User: The target is a bacterial death-on-curing family toxin from a type II toxin-antitoxin system.

Target sequence: MTEQKEPAWIKKKLAVAIHHELLERHGGARGLRDEKLLESALARPQNLYAYAKPDLCDMAGAYAAGIIRNHPFADGNKRTGFVVAAVFLDSNGVELTATEEEVVAMTQAFAAGDVEESGYTQWLKDKTRPLAPADTPLPKPHQGSAKKKASPRPRRKR

Starting nanobody, numbered sequentially along the chain: AVQLQASGGGFVQPGGSLRLSCAASGFSVGDYSMGWFRQAPGKEREFVSYIRTGDGSTYYADSVKGRFTISRDNSKNTVYLQMNSLRAEDTATYYCAKLSSFIGPILISLIRYWGQGTQVTVSS

A model of the two together, with the target as the first chain:
Amino acid sequence: MTEQKEPAWIKKKLAVAIHHELLERHGGARGLRDEKLLESALARPQNLYAYAKPDLCDMAGAYAAGIIRNHPFADGNKRTGFVVAAVFLDSNGVELTATEEEVVAMTQAFAAGDVEESGYTQWLKDKTRPLAPADTPLPKPHQGSAKKKASPRPRRKR
Amino acid sequence: AVQLQASGGGFVQPGGSLRLSCAASGFSVGDYSMGWFRQAPGKEREFVSYIRTGDGSTYYADSVKGRFTISRDNSKNTVYLQMNSLRAEDTATYYCAKLSSFIGPILISLIRYWGQGTQVTVSS
């Protein structure tokens, strides 16, 4: 039997981009406190893949836990940790079904130590499903194959 | 299955107005953030506007702020983009998209659900 395909990993540049967007939306101090702590957090899912038989949610939980616990950013480590996990799942064909309210409650409980990493990971498993297929193929950047509207319906808006 | 149908494009003179529509099926537009994006020939697709799930907060690219207005009508499951004071540089194919509430519009390469585009051409 062929082993499961290696997942698409979250690179440091993407994690930093996610952090910047979240702080633009929610406020707070931007920036890395410690780049090595971020690198260590991002290595955890790859170490699981190399030395264990994780599923995607195990690796997503490791992303979130690593960032939340290592605190590599000045602010927004809880939100950034969760969103990195969500982006990892999405990039690998899995969507979260949890509400924002559920996410806040569970991520705060994890950060406070009221929920262990295994419990957080199990919650992710309970709140995921395969991504729904799109009826329209994803457009490819710079491929130039967008369909031109053929209808002769010009309307002058004067 | 998720479907998005964008319409309302056309030819218009500079200073004119158009209203784009994005009819959705397979999900409720009120439950997700929804966005408008555009792509001119030879350029990368860029963010135009989005409306957030929940409180319905709206956000705009600097280049369209004050001229474009995004809105939604949950009873028609449709999102709109009112475009006023159009300029030649607004010429592009316009796409609507269903956004993840967690990812936001800056990360365009992660958006999976796109409508077919509608052409807007602003020319004398």

Expert: Every structure and outcome here is a computational prediction, not a laboratory measurement.

User: The first step puts serine in place of the binder's Arg52 and asparagine in place of Gly104. What happens?

Expert: Arg52, in CDR2, has no consistent partner, while Gly104, in CDR3, hydrogen bonds through its backbone to target Glu21. The predicted effect is negative, so the starting design remains the running best. The variant cannot be placed reliably on the target, and neither mutation can be blamed alone.

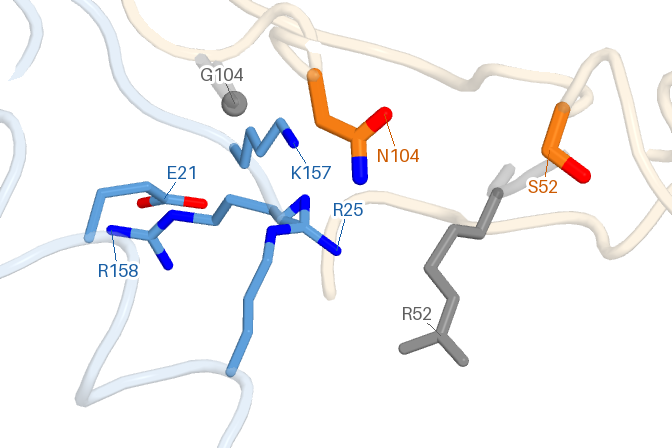
Serine at 52 and asparagine at 104 with target Glu21 and Arg25, old side chains in gray, new in orange and target residues in blue. These views use one predicted model apiece and draw its polar contacts as dashes; the description keeps to bonds found in a majority of the models.

User: What about lysine in place of Arg112?

Expert: This CDR3 arginine forms a salt bridge with target Asp90, hydrogen bonds to its backbone and rests against it and Leu131. Lysine is expected to reduce affinity and is dropped. Its contacts are uncertain, but positive charge alone apparently cannot replace arginine's flat, hydrogen-bonding tip.

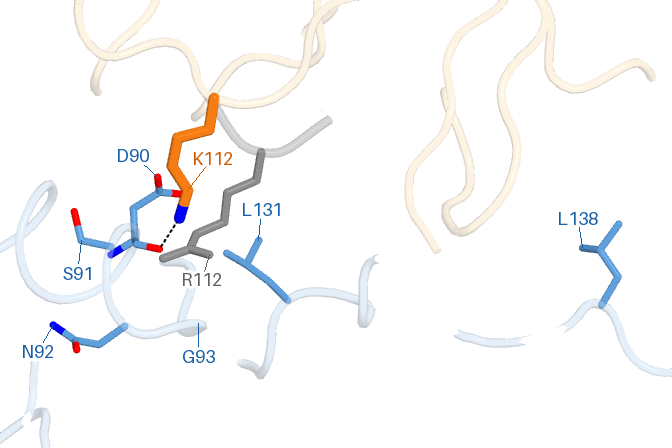
Lysine in place of Arg112, with target Asp90 and Leu131.

User: And lysine in place of Arg52?

Expert: Arg52 has no lasting hold on the target. The predicted effect is positive, and this variant becomes the running best. Lys52 forms a salt bridge with target Glu100, the binder shifts, and its Phe102 gains contact with target Leu96, Thr99 and Glu100. The charge is unchanged, so lysine's shorter reach may simply fit better.

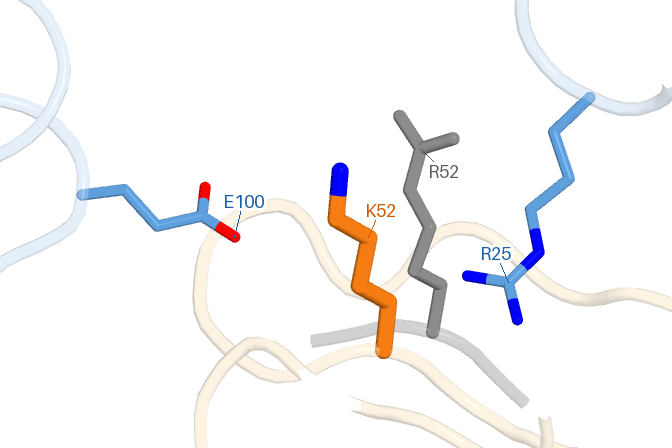
Lysine in place of Arg52, with target Arg25 and Glu100.

User: Next, valine in place of Ile103 and asparagine in place of Ile108?

Expert: Both sit in CDR3, where Ile103 lies against target Val87 and Asp90 and Ile108 has no regular partner. The predicted effect is strongly negative, and both isoleucines stay. No dependable pose emerges. Losing hydrophobic bulk might disturb the interface or the loop's own shape.

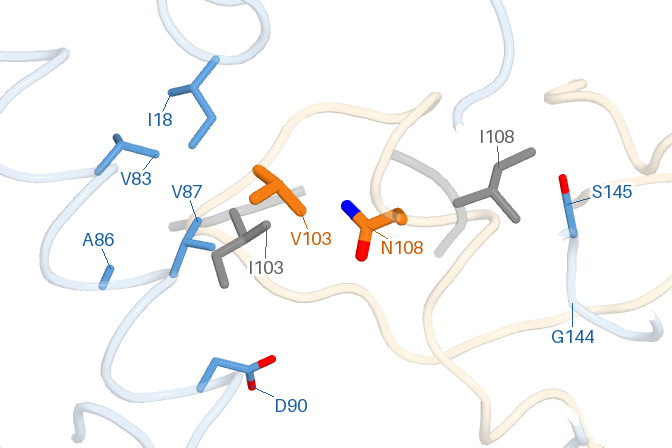
Valine at 103 and asparagine at 108, overlaid on the earlier pose, with target Ile18, Val87 and Asp90.

User: How does tyrosine in place of Leu107 fare?

Expert: Leu107, in CDR3, touches target Leu14. The mutation is expected to reduce affinity, so leucine stays. The new arrangement is unclear, though a large ring with a polar tip may fit this hydrophobic spot poorly.

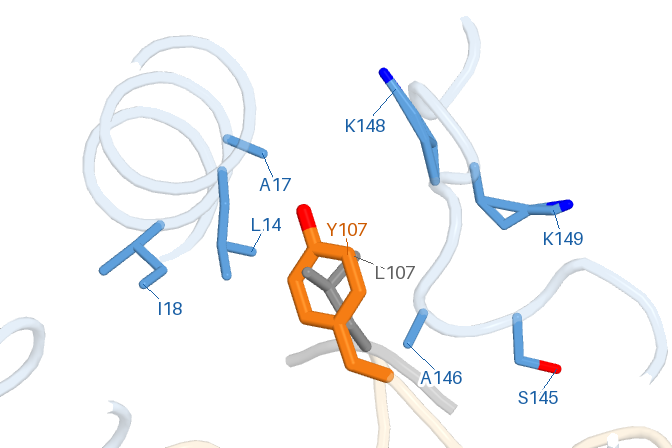
Tyrosine in place of Leu107, with target Leu14, Ala17 and Ile18.

User: What about threonine in place of Ile103?

Expert: Ile103 meets target Val87 and Asp90. The predicted effect is neutral, and the running best is unchanged. In a shifted pose, threonine nestles against target Ala86 and Val87, perhaps because it branches like isoleucine. This tolerance hints that Asn108 was the costlier half of the earlier pair, though no variant isolates it.

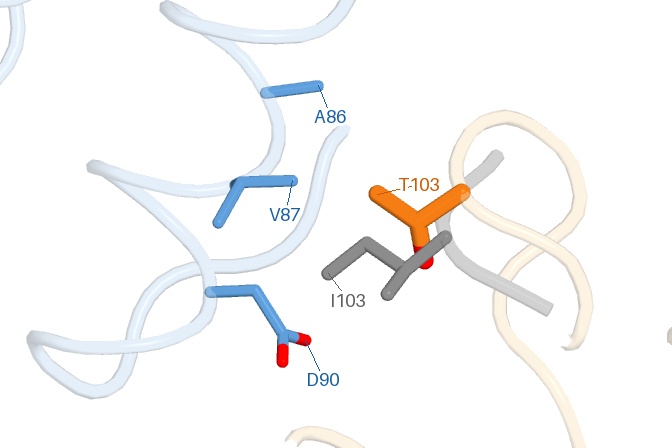
Threonine in place of Ile103, with target Ala86, Val87 and Asp90.

User: And lysine in place of the binder's Ser100?

Expert: This CDR3 serine only grazes target Asp90. Lysine is expected to reduce affinity sharply and is not kept. There is no trustworthy pose to inspect, but a long side chain may lack room here despite the nearby negative charge.

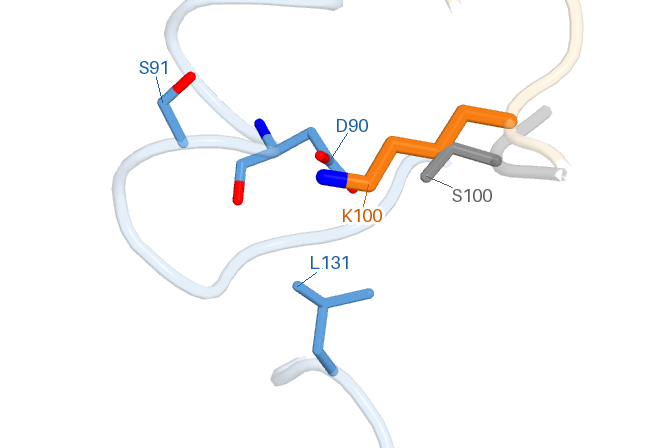
Lysine in place of Ser100, overlaid on the earlier pose, with target Asp90, Ser91 and Leu131.

User: The next step puts proline in place of Gly104 and histidine in place of Arg112. What follows?

Expert: In the running best, Gly104 brushes target Arg25, while Arg112 hydrogen bonds to the backbone of target Asp90 and leans on Leu131. The pair is expected to enhance affinity and joins Lys52 in the running best.

As the pose adjusts, Pro104 settles against target Glu21. His112 keeps the arginine's contacts, and also presses on Asp90 and hydrogen bonds to its side chain. Binder Leu107 gains target Ile18, while Phe102 loses target Thr99. Proline may stiffen the loop and histidine may offer better bonding geometry, but their contributions cannot be separated.

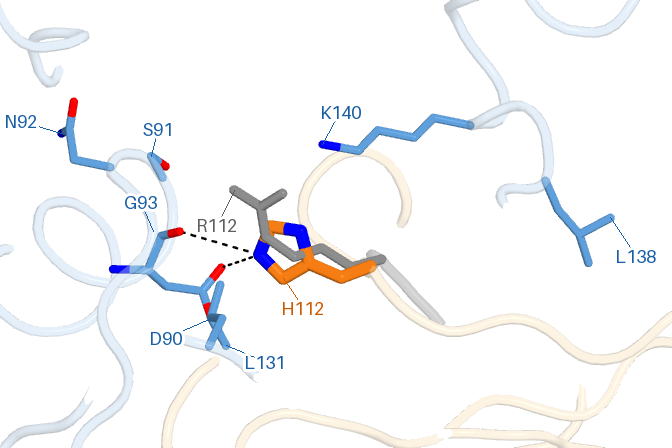
Histidine in place of Arg112, with target Asp90 and Leu131.

User: What does leucine in place of Ile111 do?

Expert: Ile111, in CDR3, makes no sustained contact with the target. The predicted effect is strongly negative, so isoleucine is retained. The variant has no reliable pose, and the contacts do not explain the loss. Isoleucine's branching might support the loop's shape.

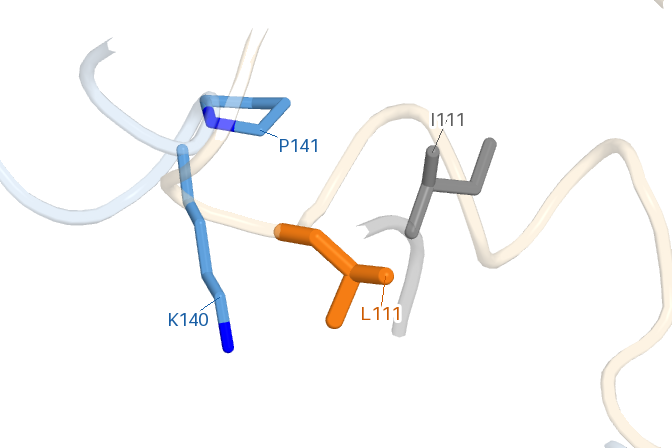
Leucine in place of Ile111, overlaid on the earlier pose, with target Lys140 and Pro141.

User: How about phenylalanine in place of Leu110 and lysine in place of Tyr113?

Expert: In CDR3, Leu110 touches target Val87, and Tyr113 lies along target Leu131, Ala132 and Ala134, hydrogen bonding to the Ala132 backbone. These mutations are expected to reduce affinity greatly, and neither is kept. With the pose unresolved, crowding by phenylalanine and loss of the tyrosine's contacts are both plausible causes.

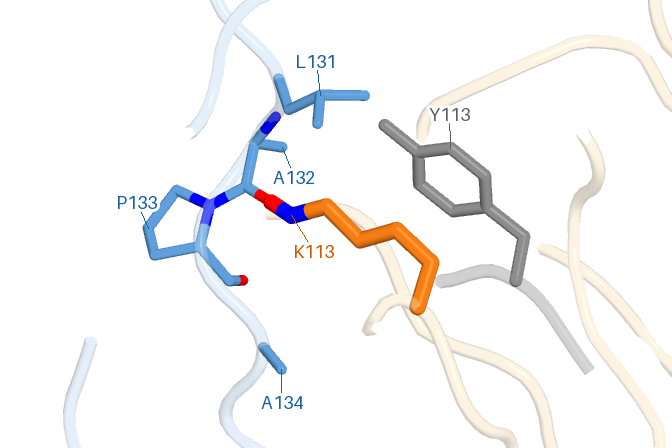
Lysine in place of Tyr113, with target Leu131, Ala132 and Ala134.

User: And arginine in place of Lys52, with glutamate in place of Pro104?

Expert: Lys52 pairs with target Glu100, and Pro104 rests on target Glu21. The predicted effect is strongly negative, leaving the running best as it is. The new contacts are uncertain. Arginine undoes an earlier gain, and glutamate may be repelled by Glu21, so both could contribute.

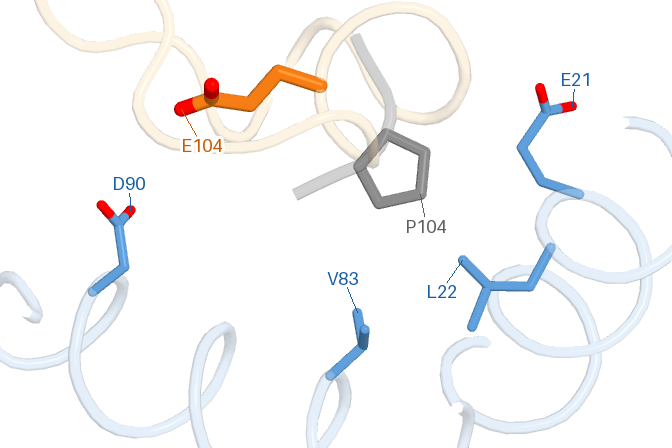
Glutamate in place of Pro104, overlaid on the earlier pose, with target Glu21 and Leu22.

User: What about lysine in place of Ser100, now alongside Pro104 and His112?

Expert: Ser100 still only skims target Asp90. The predicted effect is again strongly negative, and serine stays. This time lysine forms a salt bridge with target Glu95, and binder Ser101 hydrogen bonds to target Glu100. However, the binder moves: its Val2 loses backbone hydrogen bonds with target Pro133 and Asp135, and its Tyr32 loses the bond to target Arg129. The new contacts probably cannot repay those losses.

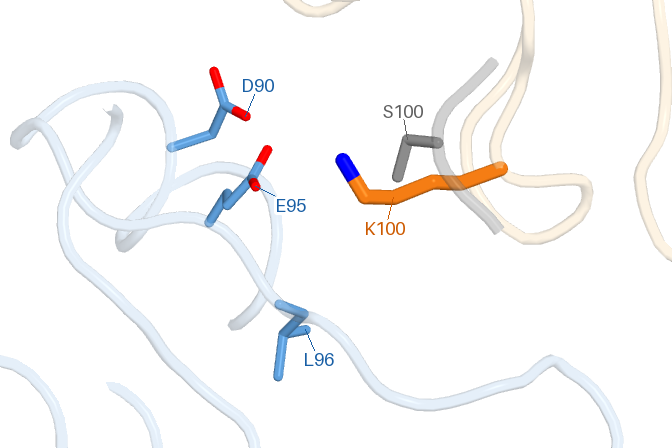
Lysine in place of Ser100, with target Asp90, Glu95 and Leu96.

User: Next, tryptophan in place of Tyr59 and phenylalanine in place of Tyr113?

Expert: Tyr59, in CDR2, has no stable partner, while Tyr113 covers target Leu131, Ala132 and Ala134 and bonds to the Ala132 backbone. The predicted effect is negative, so both tyrosines remain. Trp59 finds no partner either, and Phe113 keeps the packing but loses the hydrogen bond. The missing hydroxyl is a likely cause, though Trp59 cannot be excluded.

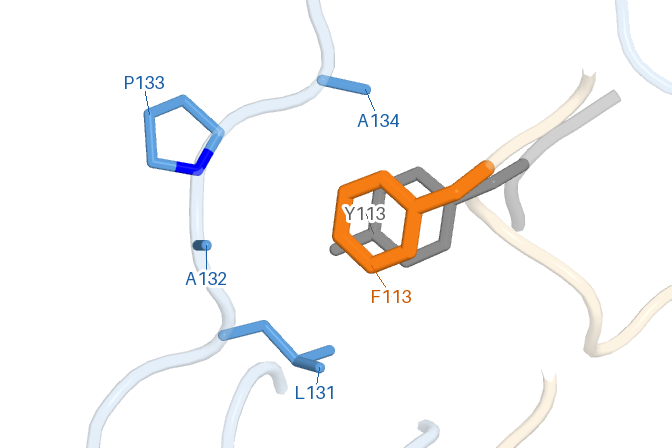
Phenylalanine in place of Tyr113, with target Leu131, Ala132 and Ala134.

User: How does tyrosine in place of Ile106 fare?

Expert: Ile106, in CDR3, sits against target Glu21. Predicted affinity is about the same, and the mutation is not carried forward. Tyrosine reaches target Glu21 and Arg25, and a shift brings binder Pro104 against target Val83. Extra contact alone seems to add little here.

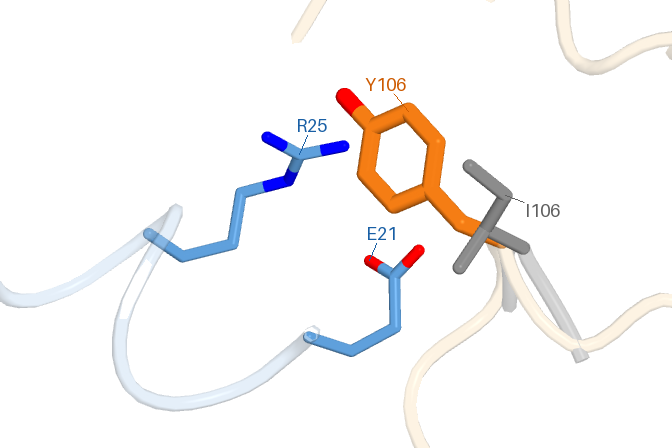
Tyrosine in place of Ile106, with target Glu21 and Arg25.

User: And threonine in place of Ile106, with asparagine in place of Ser109?

Expert: Ile106 touches target Glu21, while Ser109, also in CDR3, has no consistent partner. The pair is expected to enhance affinity greatly and enters the running best. Thr106 hydrogen bonds to Glu21, Asn109 remains unengaged, and binder Phe102 loses target Glu100 as the pose shifts. A hydroxyl plausibly suits Glu21's carboxylate better than a hydrocarbon does, but Asn109 might also help by shaping the loop.

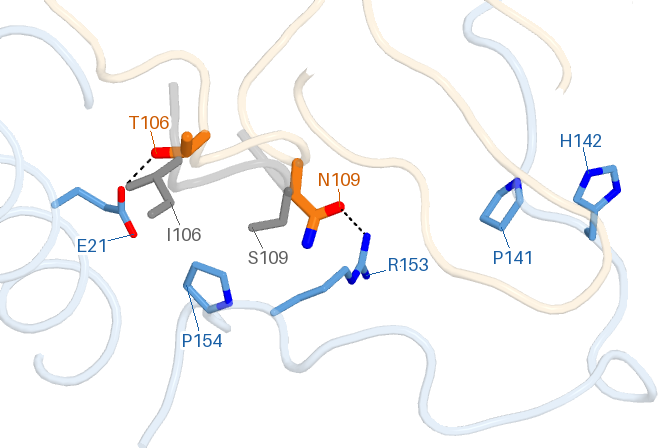
Threonine at 106 and asparagine at 109, with target Glu21, Pro141 and His142.

User: Which design ranks best overall, and what does this target want from a binder?

Expert: The best carries Lys52, Pro104, Thr106, Asn109 and His112. Together they are expected to enhance affinity greatly over the start, and the interface is modelled with confidence.

Its sequence: AVQLQASGGGFVQPGGSLRLSCAASGFSVGDYSMGWFRQAPGKEREFVSYIKTGDGSTYYADSVKGRFTISRDNSKNTVYLQMNSLRAEDTATYYCAKLSSFIPPTLINLIHYWGQGTQVTVSS

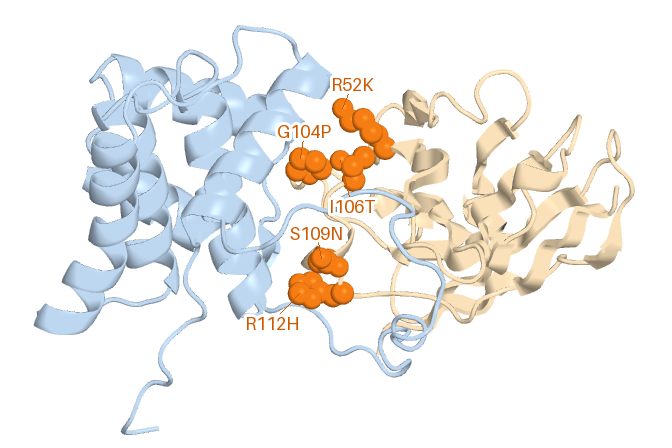
The whole final complex, with the target in pale blue, the binder in pale orange and side chains that differ from the start as orange spheres.

The predictions favor a CDR3 that lays hydrophobic side chains on the target's helices: Phe102 on target Phe82 and Val103, Ile103 on Val87, Leu107 on Ile18, and Leu110 on Leu14 and Val87. Position 103 also tolerates threonine.

They also favor well-fitted partners for the target's acidic residues: lysine at 52 for Glu100, histidine at 112 for Asp90, and threonine at 106, with proline at 104, for Glu21. Of these, only Lys52 shows its benefit in isolation. Around that core, the modelled binder hydrogen bonds through Tyr113 to target Ala132, Val2 to Pro133 and Asp135, Tyr32 to Glu95 and Arg129, and Tyr50 to Arg25.

The predictions disfavor lysine at binder positions 100 and 112, tyrosine at 107 and leucine at 111. On the weaker evidence of paired mutations, they also discourage asparagine or glutamate at 104 and replacing Ile108, Leu110 or Tyr113. A new salt bridge appears worthwhile only when the surrounding contacts survive it.